Design review of a minibinder against a DUF1285 domain-containing protein

The starting design was a 94-residue helical minibinder that lay against its target, a DUF1285 domain-containing protein, mainly through its third and fourth helices.

Target sequence: MLDDLIKQAQQIPDYPLASWTPEFKGDMDLVVEANGTWIHQGQPIVKTKIMQLFSRLLQRQNSGDYWLMTPVEAFSITVEDLPFTIVSADQTTVDTVAQWQFTSNCGDQICLLSPNQLQVTLDELGQPQPQLLVRDGLWARISRSVFFQLAMACDTVQTKTGPRAILVSAGVKYDFGAI

Starting design: SRRDREEIMELFREVLELLRSGEVRDREEMDMLISRVISLLAAEPDLRFEVQMLAFFMDDDDDDDDDDLEELSDDVIQLLEIFLDFFERRRRHR

This is the structural model for those sequences.
């Protein structure tokens, strides 16, 4: 029935991307800018729901290319930095232990529970550039405002090479780099 | 098929023109238009993701969101433009 079809279709999709063998159809004019803005044919996508829906179709190829995938076709897109951006963070308490939860620009919720979820790289100026695992080889750049929030929550730990910023989440220590 | 793809593209272009012209006057007309588009596409298994994306705009329980018809219309327009890009790129790689 049409009403039941609409109600079922309104659930946020969890697509089985790994089971699809689509035909690659080339590049489409879709750019994920370094700041997290999605640009289609030169026009920004301003509605988060549209970005959220299309982000469910993203897969990173072993080559490092990013594809939007359907069951039958795939298109490469341009990603300037990372496909997601972390736009907010909250510290919560679970059984008296503090942990951090993050929200991406596409609505993904990520709890920081294990070391493999966070990587810190350096930019061309040697500045720390943390990134957070969203899913399946797709990473988010931690935004500048969230980075400052996390830095204020870090402990300063003295080491033989100087002071380092250490973030704690769910009892795990994360090295955010030299101060 | 190629012919069915061209008919779907023409449907999307006709809906875009209707939305851009301001012929849709209230939320109930918008919901009826989106519902009819979904109904026409739902028989095509290759288009289920397009149907699903359109269905997110049929959420009647989201009254706290921007209920401005103009903003909803702009969002649907942008979505349909992306769908047309999918169909045009499929055609270009023949």
């Amino acid at each position: 029935m049409l009403d039941d079809l609409i109600k079922q279709a309104q659930q946020i999709p969890d697509y089985p991307l790994a089971s699809w063998t689509p035909e690659f159809k080339g590049d489409m004019d879709l750019v994920v800018e370094a700041n997290g803005t999605w640009i289609h044919q030169g026009q920004p996508i301003v509605k988060t729901k549209i970005m959220q829906l299309f982000s469910r179709l993203l897969q990173r190829q072993n080559s490092g290319d990013y594809w939007l995938m359907t069951p039958v076709e795939a298109f490469s897109i341009t990603v300037e930095d990372l496909p997601f951006t972390i736009v907010s963070a909250d510290q919560t308490t679970v059984d008296t232990v503090a942990q951090w939860q993050f929200t991406s620009n596409c609505g993904d919720q990520i709890c920081l529970l294990s070391p493999n979820q966070l990587q810190v790289t350096l930019d061309e100026l040697g500045q720390p550039q943390p990134q957070l695992l969203v899913r399946d080889g797709l990473w988010a750049r931690i935004s500048r405002s969230v980075f400052f929030q996390l830095a204020m929550a870090c402990d300063t730990v003295q080491t033989k090479t100087g002071p380092r910023a250490i973030l704690v989440s769910a009892g795990v220590k994360y090295d955010f780099g030299a101060i | 098929s190629r012919r069915d793809r061209e008919e779907i593209m023409e449907l999307f272009r006709e809906v875009l023109e209707l939305l851009r012209s301001g012929e849709v006057r209230d939320r109930e007309e918008m919901d009826m238009l989106i519902s009819r588009v979904i109904s026409l596409l739902a028989a095509e298994p290759d288009l289920r993701f397009e149907v699903q994306m359109l269905a997110f705009f049929m959420d009647d329980d989201d009254d706290d969101d921007d209920d401005d018809l103009e903003e909803l219309s702009d969002d649907v327009i942008q979505l349909l433009e992306i769908f047309l890009d999918f169909f045009e790129r499929r055609r270009r790689h023949r």

All structures and binding outcomes here were computed, not measured. On binder helix 3, F49 sat among target Y15, W20 and P71, while M53, F56 and F57 covered the target helix bearing K49, I50, L53 and F54. On binder helix 4, L79, I82, F83 and F86 gathered around target F54. Salt bridges joined binder D75 to target K47, and binder R5 and R90 to target E73. Each round made substitutions in the current lead, the best binder design up to that point.

Round 1 evaluated A42→V/M53→W/F56→Y, which hurt predicted binding. Binder W53 hydrogen-bonded to target Y15 and reached L57, but Y56 lacked the old contact with target Q10 and the backbone hydrogen bond to K49. Binder F83 also left target F54, so added bulk on helix 3 may have disturbed neighbouring packing.

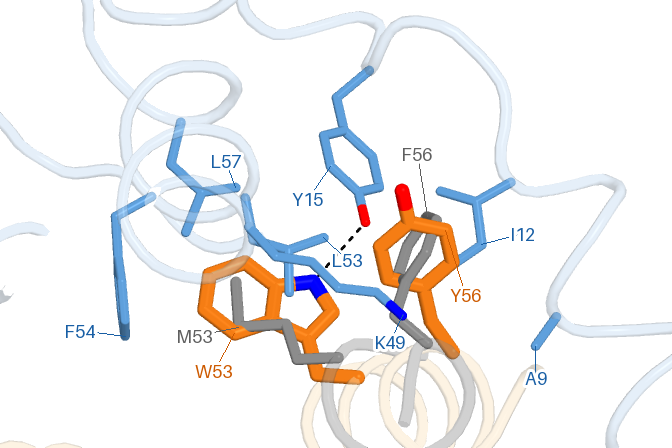
F56→Y and M53→W near target Y15, K49, L53 and F54, with old side chains gray, new ones orange and target residues blue. The close-ups each come from a single predicted structure, whose polar contacts are dashed; the discussion ignores those that don't recur across predictions.

In round 2, predicted binding after A42→S/D75→N/L79→F was about the same. Neutral N75 still touched target K47 without the salt bridge, while the larger F79 spread from target F54 to I50 and L53. Extra nonpolar contact may have offset the lost polar interactions, which included hydrogen bonds to target Y15 and Q10.

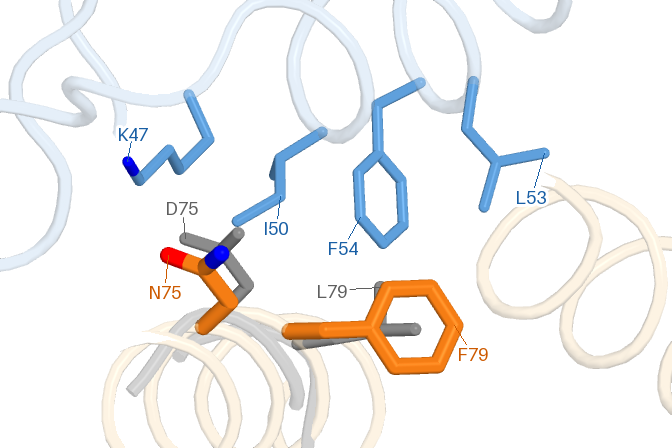
L79→F and D75→N beside target K47, I50, L53 and F54.

For round 3, F49→L/A55→V/D85→I moved predicted binding downward. Binder L49 kept target Y15 but exchanged W20 and P71 for L57 and T70. V55 met more of the target's first helix, though without the backbone hydrogen bond to Q10, and I85 could not replace aspartate's hydrogen bond to target H40. Any of these losses could have contributed.

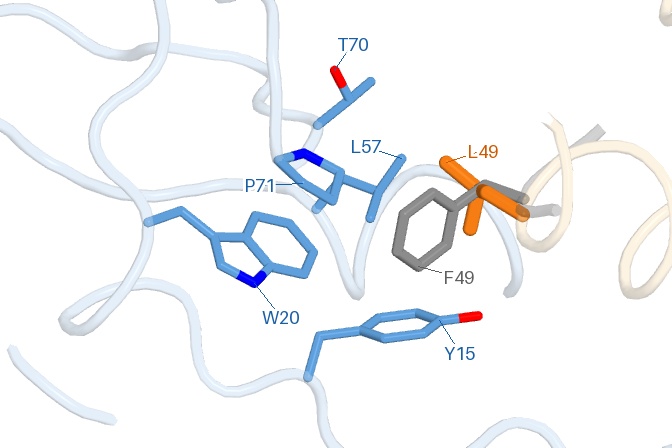
F49→L among target Y15, W20, L57, T70 and P71.

In the modelled complex of round 4, R48→Y/F49→L/L79→Y bound less favorably than the current lead. Binder Y48 found target P71, but L49 again missed target W20. Both Y79 and binder F83 lost touch with target F54, and the salt bridge from binder D75 to target K47 opened, suggesting that helix 4 was less well seated.

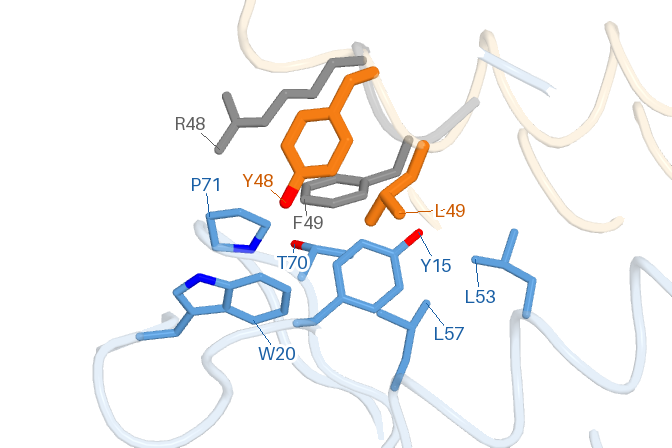
F49→L and R48→Y with target Y15, W20, L57 and P71.

Relative to the current lead, R5→F/Q78→Y/E81→N in round 5 greatly weakened the predicted association. Binder R5 had paired with target E73, Q78 had hydrogen-bonded to the backbone of target P44, and E81 had only grazed target H40. The variant could not be placed reliably, so the loss of those polar anchors was only a possible cause.

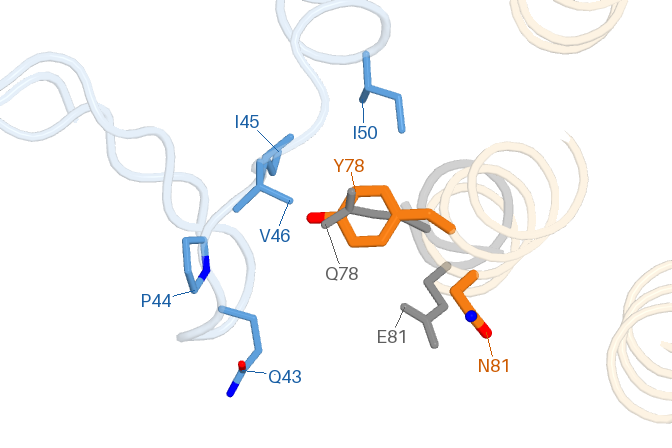
Q78→Y and E81→N near target Q43, P44, I45 and V46.

Round 6, D59→L/L79→P/I82→W, gave a large loss in predicted affinity. Binder L79 and I82 had both rested on target F54, whereas D59 was peripheral. Proline tends to break helices and tryptophan needs far more room than isoleucine, but with no dependable model of the complex, neither explanation could be checked.

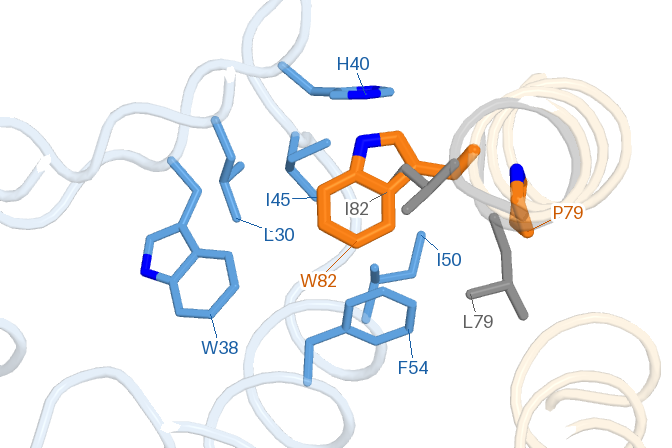
I82→W and L79→P with target H40, I45, I50 and F54.

Round 7 evaluated R48→L/D75→R/F83→Q, which badly hurt predicted binding. The bound arrangement was uncertain. Chemically, R75 put a positive charge where aspartate had paired with target K47, and Q83 put a polar amide where an aromatic ring had met target F54. Both were plausible liabilities, while binder R48 had held no lasting contact.

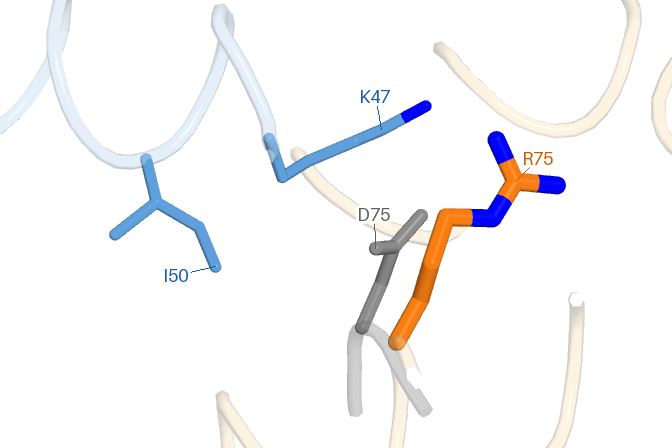
D75→R beside target V46, K47 and I50.

In round 8, predicted binding after S39→A/F49→K/A55→L was weaker. The binder's new lysine still lay against target Y15, W20 and P71, but holding a charge in such nonpolar surroundings probably carried a cost. Binder L55 gained target L5 and I6 while losing its backbone hydrogen bond to Q10, and A39 made no stable contact.

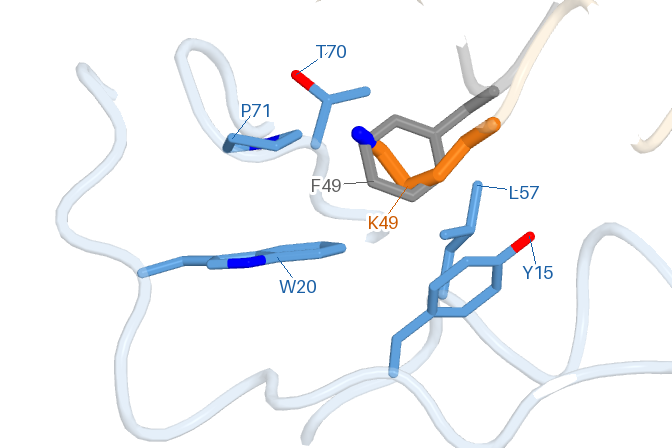
F49→K among target Y15, W20, T70 and P71.

For round 9, F49→H/Q52→A/R89→K sent predicted binding downward. Binder H49 kept phenylalanine's neighbours with a more polar ring. A52 gave up glutamine's hydrogen bonds to target Y15 and the backbone of A9 and Q11, and K89 lost arginine's bond to the backbone of target D27. Their separate effects could not be distinguished.

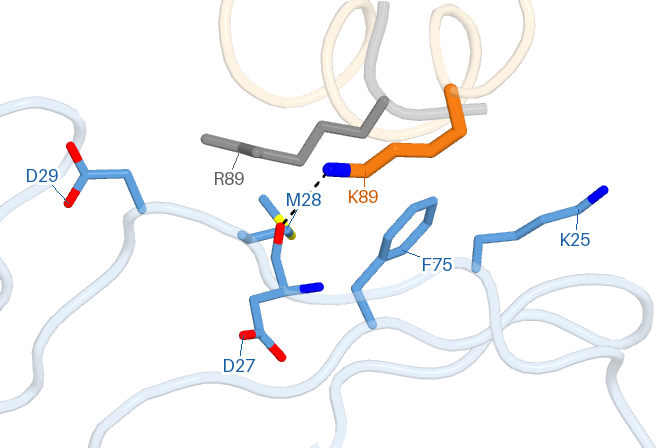
R89→K near target K25, D27, M28 and F75.

In the modelled complex of round 10, Q52→S/F56→E/R90→I bound about as favorably as the current lead, still the starting design. Binder E56 formed salt bridges with target K49 and R56 while staying against L53, and binder F57 broadened its contacts. Those gains may have been cancelled as the short S52 lost glutamine's hydrogen bonds and I90 lost the salt bridge to target E73.

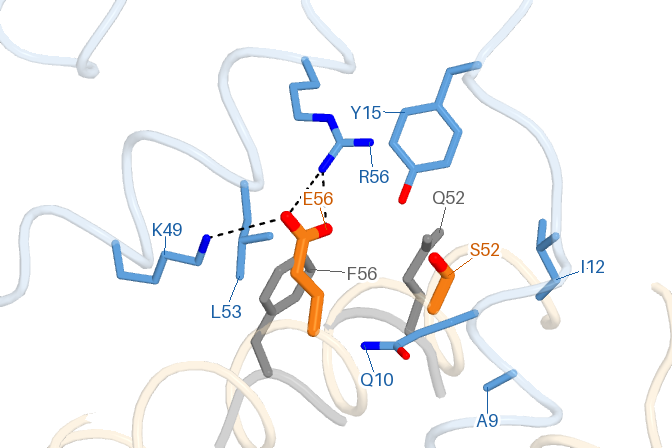
F56→E and Q52→S with target A9, Y15, K49, L53 and R56.

Relative to the current lead, E29→G/F49→I/F56→E in round 11 greatly strengthened the predicted association, and all three substitutions were carried forward. Binder E56 again bridged target K49 and R56, with binder F57 extending to target K47 and K49. I49 retained target Y15, W20 and P71 and added L57, whereas leucine had lost W20 and P71. G29, like the glutamate before it, made no lasting contact.

The likely reading was that an acid suited these basic target residues while isoleucine kept the nonpolar patch covered. However, F56→E had also appeared in a neutral round, and no substitution was tested alone.

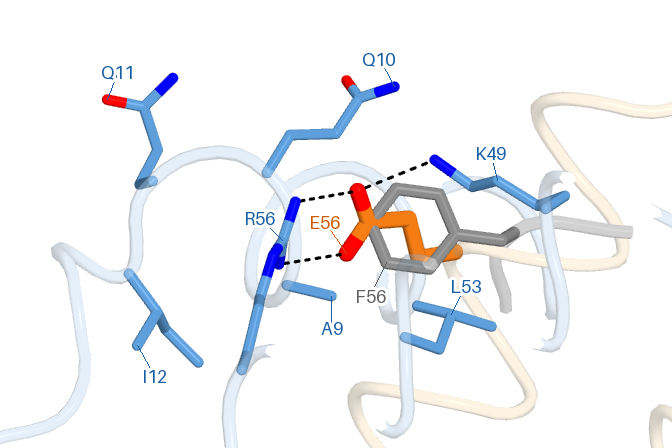
F56→E beside target I12, K49, L53 and R56.

Round 12, A55→Q/D75→H/R94→L, gave essentially no change in predicted affinity against the new lead. Binder Q55 left target I6, H75 touched target K47 without a salt bridge, and L94 dropped arginine's pairing with target D27. Binder E56 also parted from target K49. The contacts did not explain why these losses were tolerated.

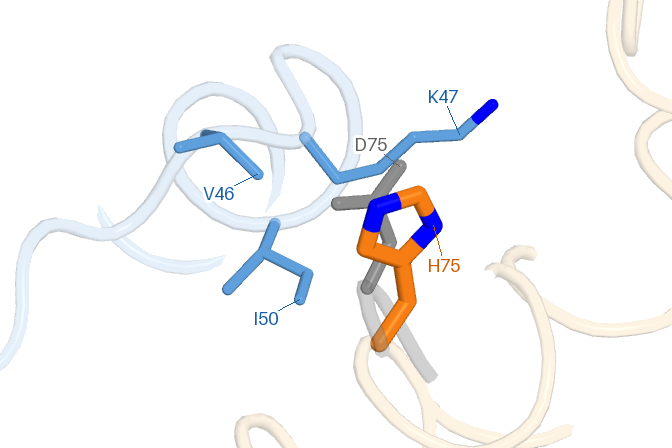
D75→H near target V46, K47 and I50.

Round 13 evaluated E71→Y/L79→Y/F86→L, which severely hurt predicted binding. Local changes were modest: Y71 made no stable contact, Y79 touched target I50 and F54, and L86 traded target L68 for T70. Farther away, binder R5, D46 and I49 lost target E73, V72 and L57, respectively, hinting at a wider shift. Tyrosine at 79 had now appeared in two poorer variants, though never alone.

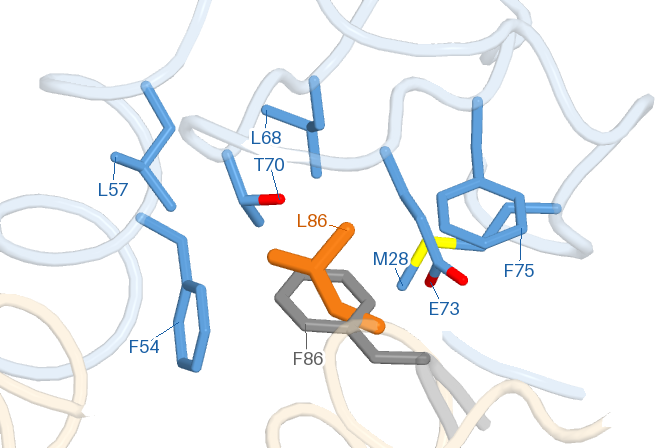
F86→L among target M28, F54, L68, T70 and F75.

In round 14, predicted binding after R5→S/I38→M/Q52→H was about the same. Binder H52 made hydrogen bonds to target Y15 and the backbone of I12, where the lead's glutamine had offered only packing. This may have balanced the loss of binder R5's salt bridge to target E73. M38 met target L5 just as isoleucine had.

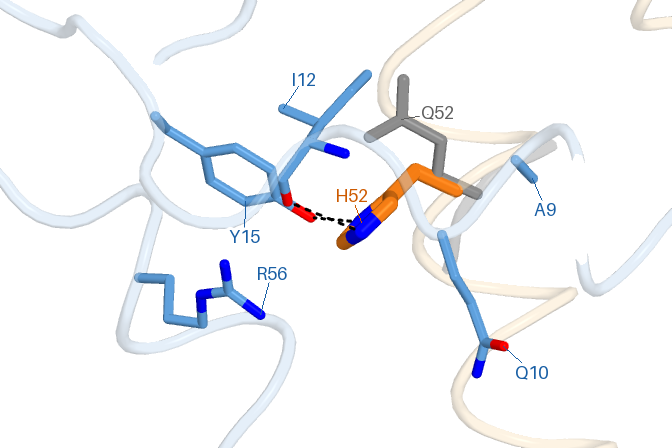
Q52→H with target A9, Q10, I12 and Y15.

For round 15, D59→I/D60→R/F86→I left predicted binding roughly level. Binder I59 kept target I6 but lost the hydrogen bond to Q10, and R60 no longer touched target K49, as might be expected of like charges. I86 held target M28 and F75 without reaching F54 or L68. Salt bridges to target K47 and K49 also disappeared, with no evident compensation to explain the result.

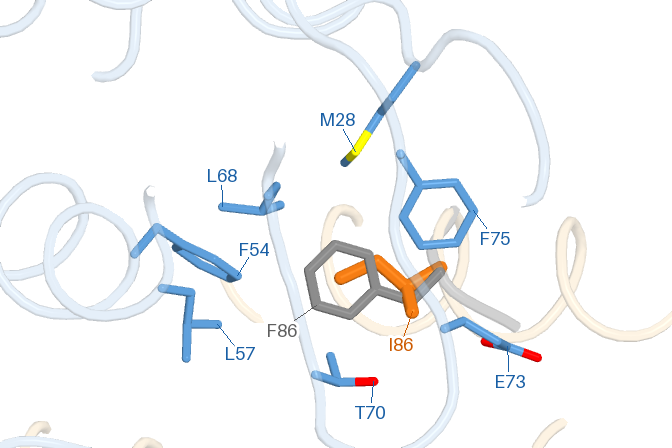
F86→I among target M28, F54, L68 and F75.

In the modelled complex of round 16, D68→T/F86→M/R90→I bound more favorably than the current lead, and all three substitutions were kept. Binder M86 retained target M28 and F75 but released F54 and L68. Neither T68 nor I90 contacted the target consistently, and binder S35 picked up target L2. Flexible methionine may have fitted more easily, but isoleucine had touched the same residues without a gain, so the contacts left the cause open.

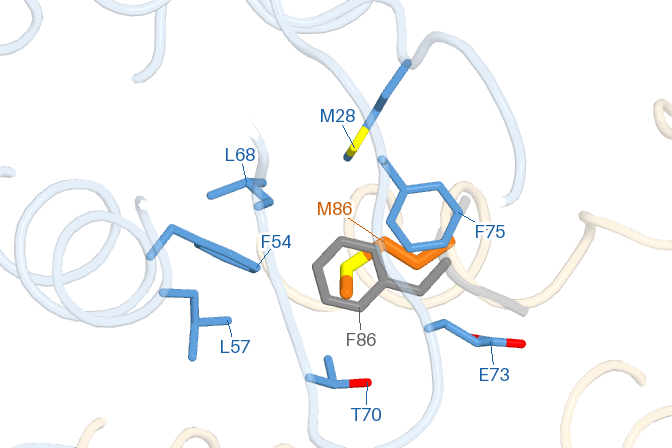
F86→M among target M28, F54, L68 and F75.

Relative to that lead, E50→Y/D67→E/R89→K in round 17 did not appreciably alter the predicted association. Binder K89 lay against target D27, M28 and F75, whereas arginine had sat near the like charge of target K25. Any relief may have been offset because E67 lost aspartate's salt bridge to target K47. Y50 only brushed target T70 and E73.

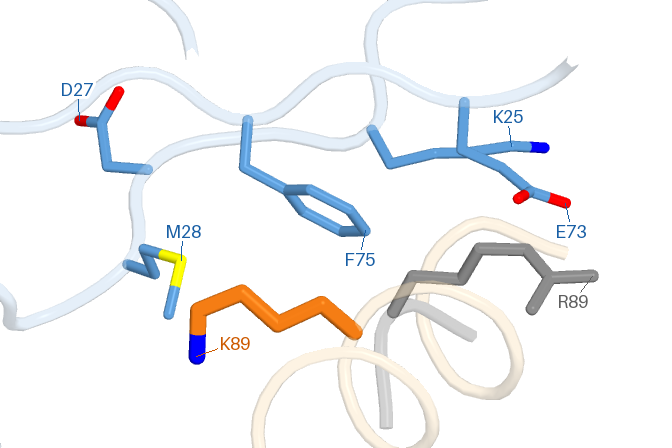
R89→K beside target K25, D27, M28 and F75.

The best design overall came from round 16. It carried E29→G/F49→I/F56→E/D68→T/F86→M/R90→I and was predicted to bind far better than the start, with a confidently modelled interface.

Final design: SRRDREEIMELFREVLELLRSGEVRDREGMDMLISRVISLLAAEPDLRIEVQMLAEFMDDDDDDDDDTLEELSDDVIQLLEIFLDMFERIRRHR

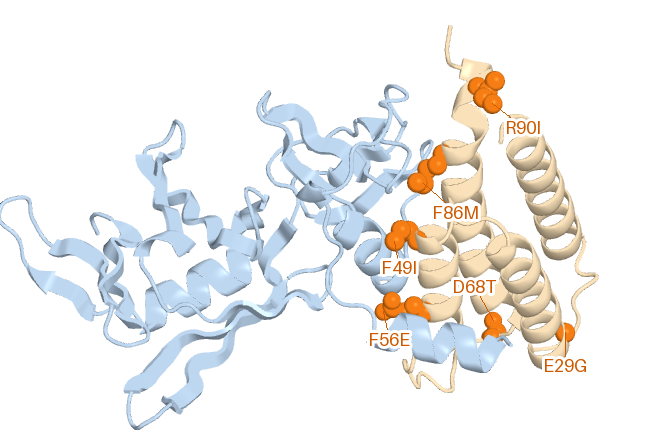
The whole final complex, with the target pale blue, the binder pale orange and side chains that differ from the start as orange spheres.

On binder helix 3, the predictions favored a nonpolar side chain at 49 that reached target Y15, W20 and P71, as isoleucine did, together with glutamate at 56 to meet target K49 and R56. Binder M53 and F57 supplied hydrophobic cover around target L53. Position 52 accepted serine or histidine in neutral rounds, so its original hydrogen bonds appeared dispensable.

On helix 4, they favored hydrophobic L79, I82 and F83 around target F54, with phenylalanine tolerated at 79, and methionine at 86 against target M28 and F75. Polar binder residues bordered this core, Q78 bonding to the backbone of target P44 and D85 to target H40 and Q41. The salt bridge from binder D75 appeared optional.

Because substitutions always came in groups, the cautions remained inferences. The predictions favored avoiding leucine, lysine or histidine at binder position 49, tryptophan at 53 or 82, proline or tyrosine at 79, arginine at 75, glutamine at 83, and tyrosine at 78 or isoleucine at 85 in place of the original hydrogen-bonding side chains.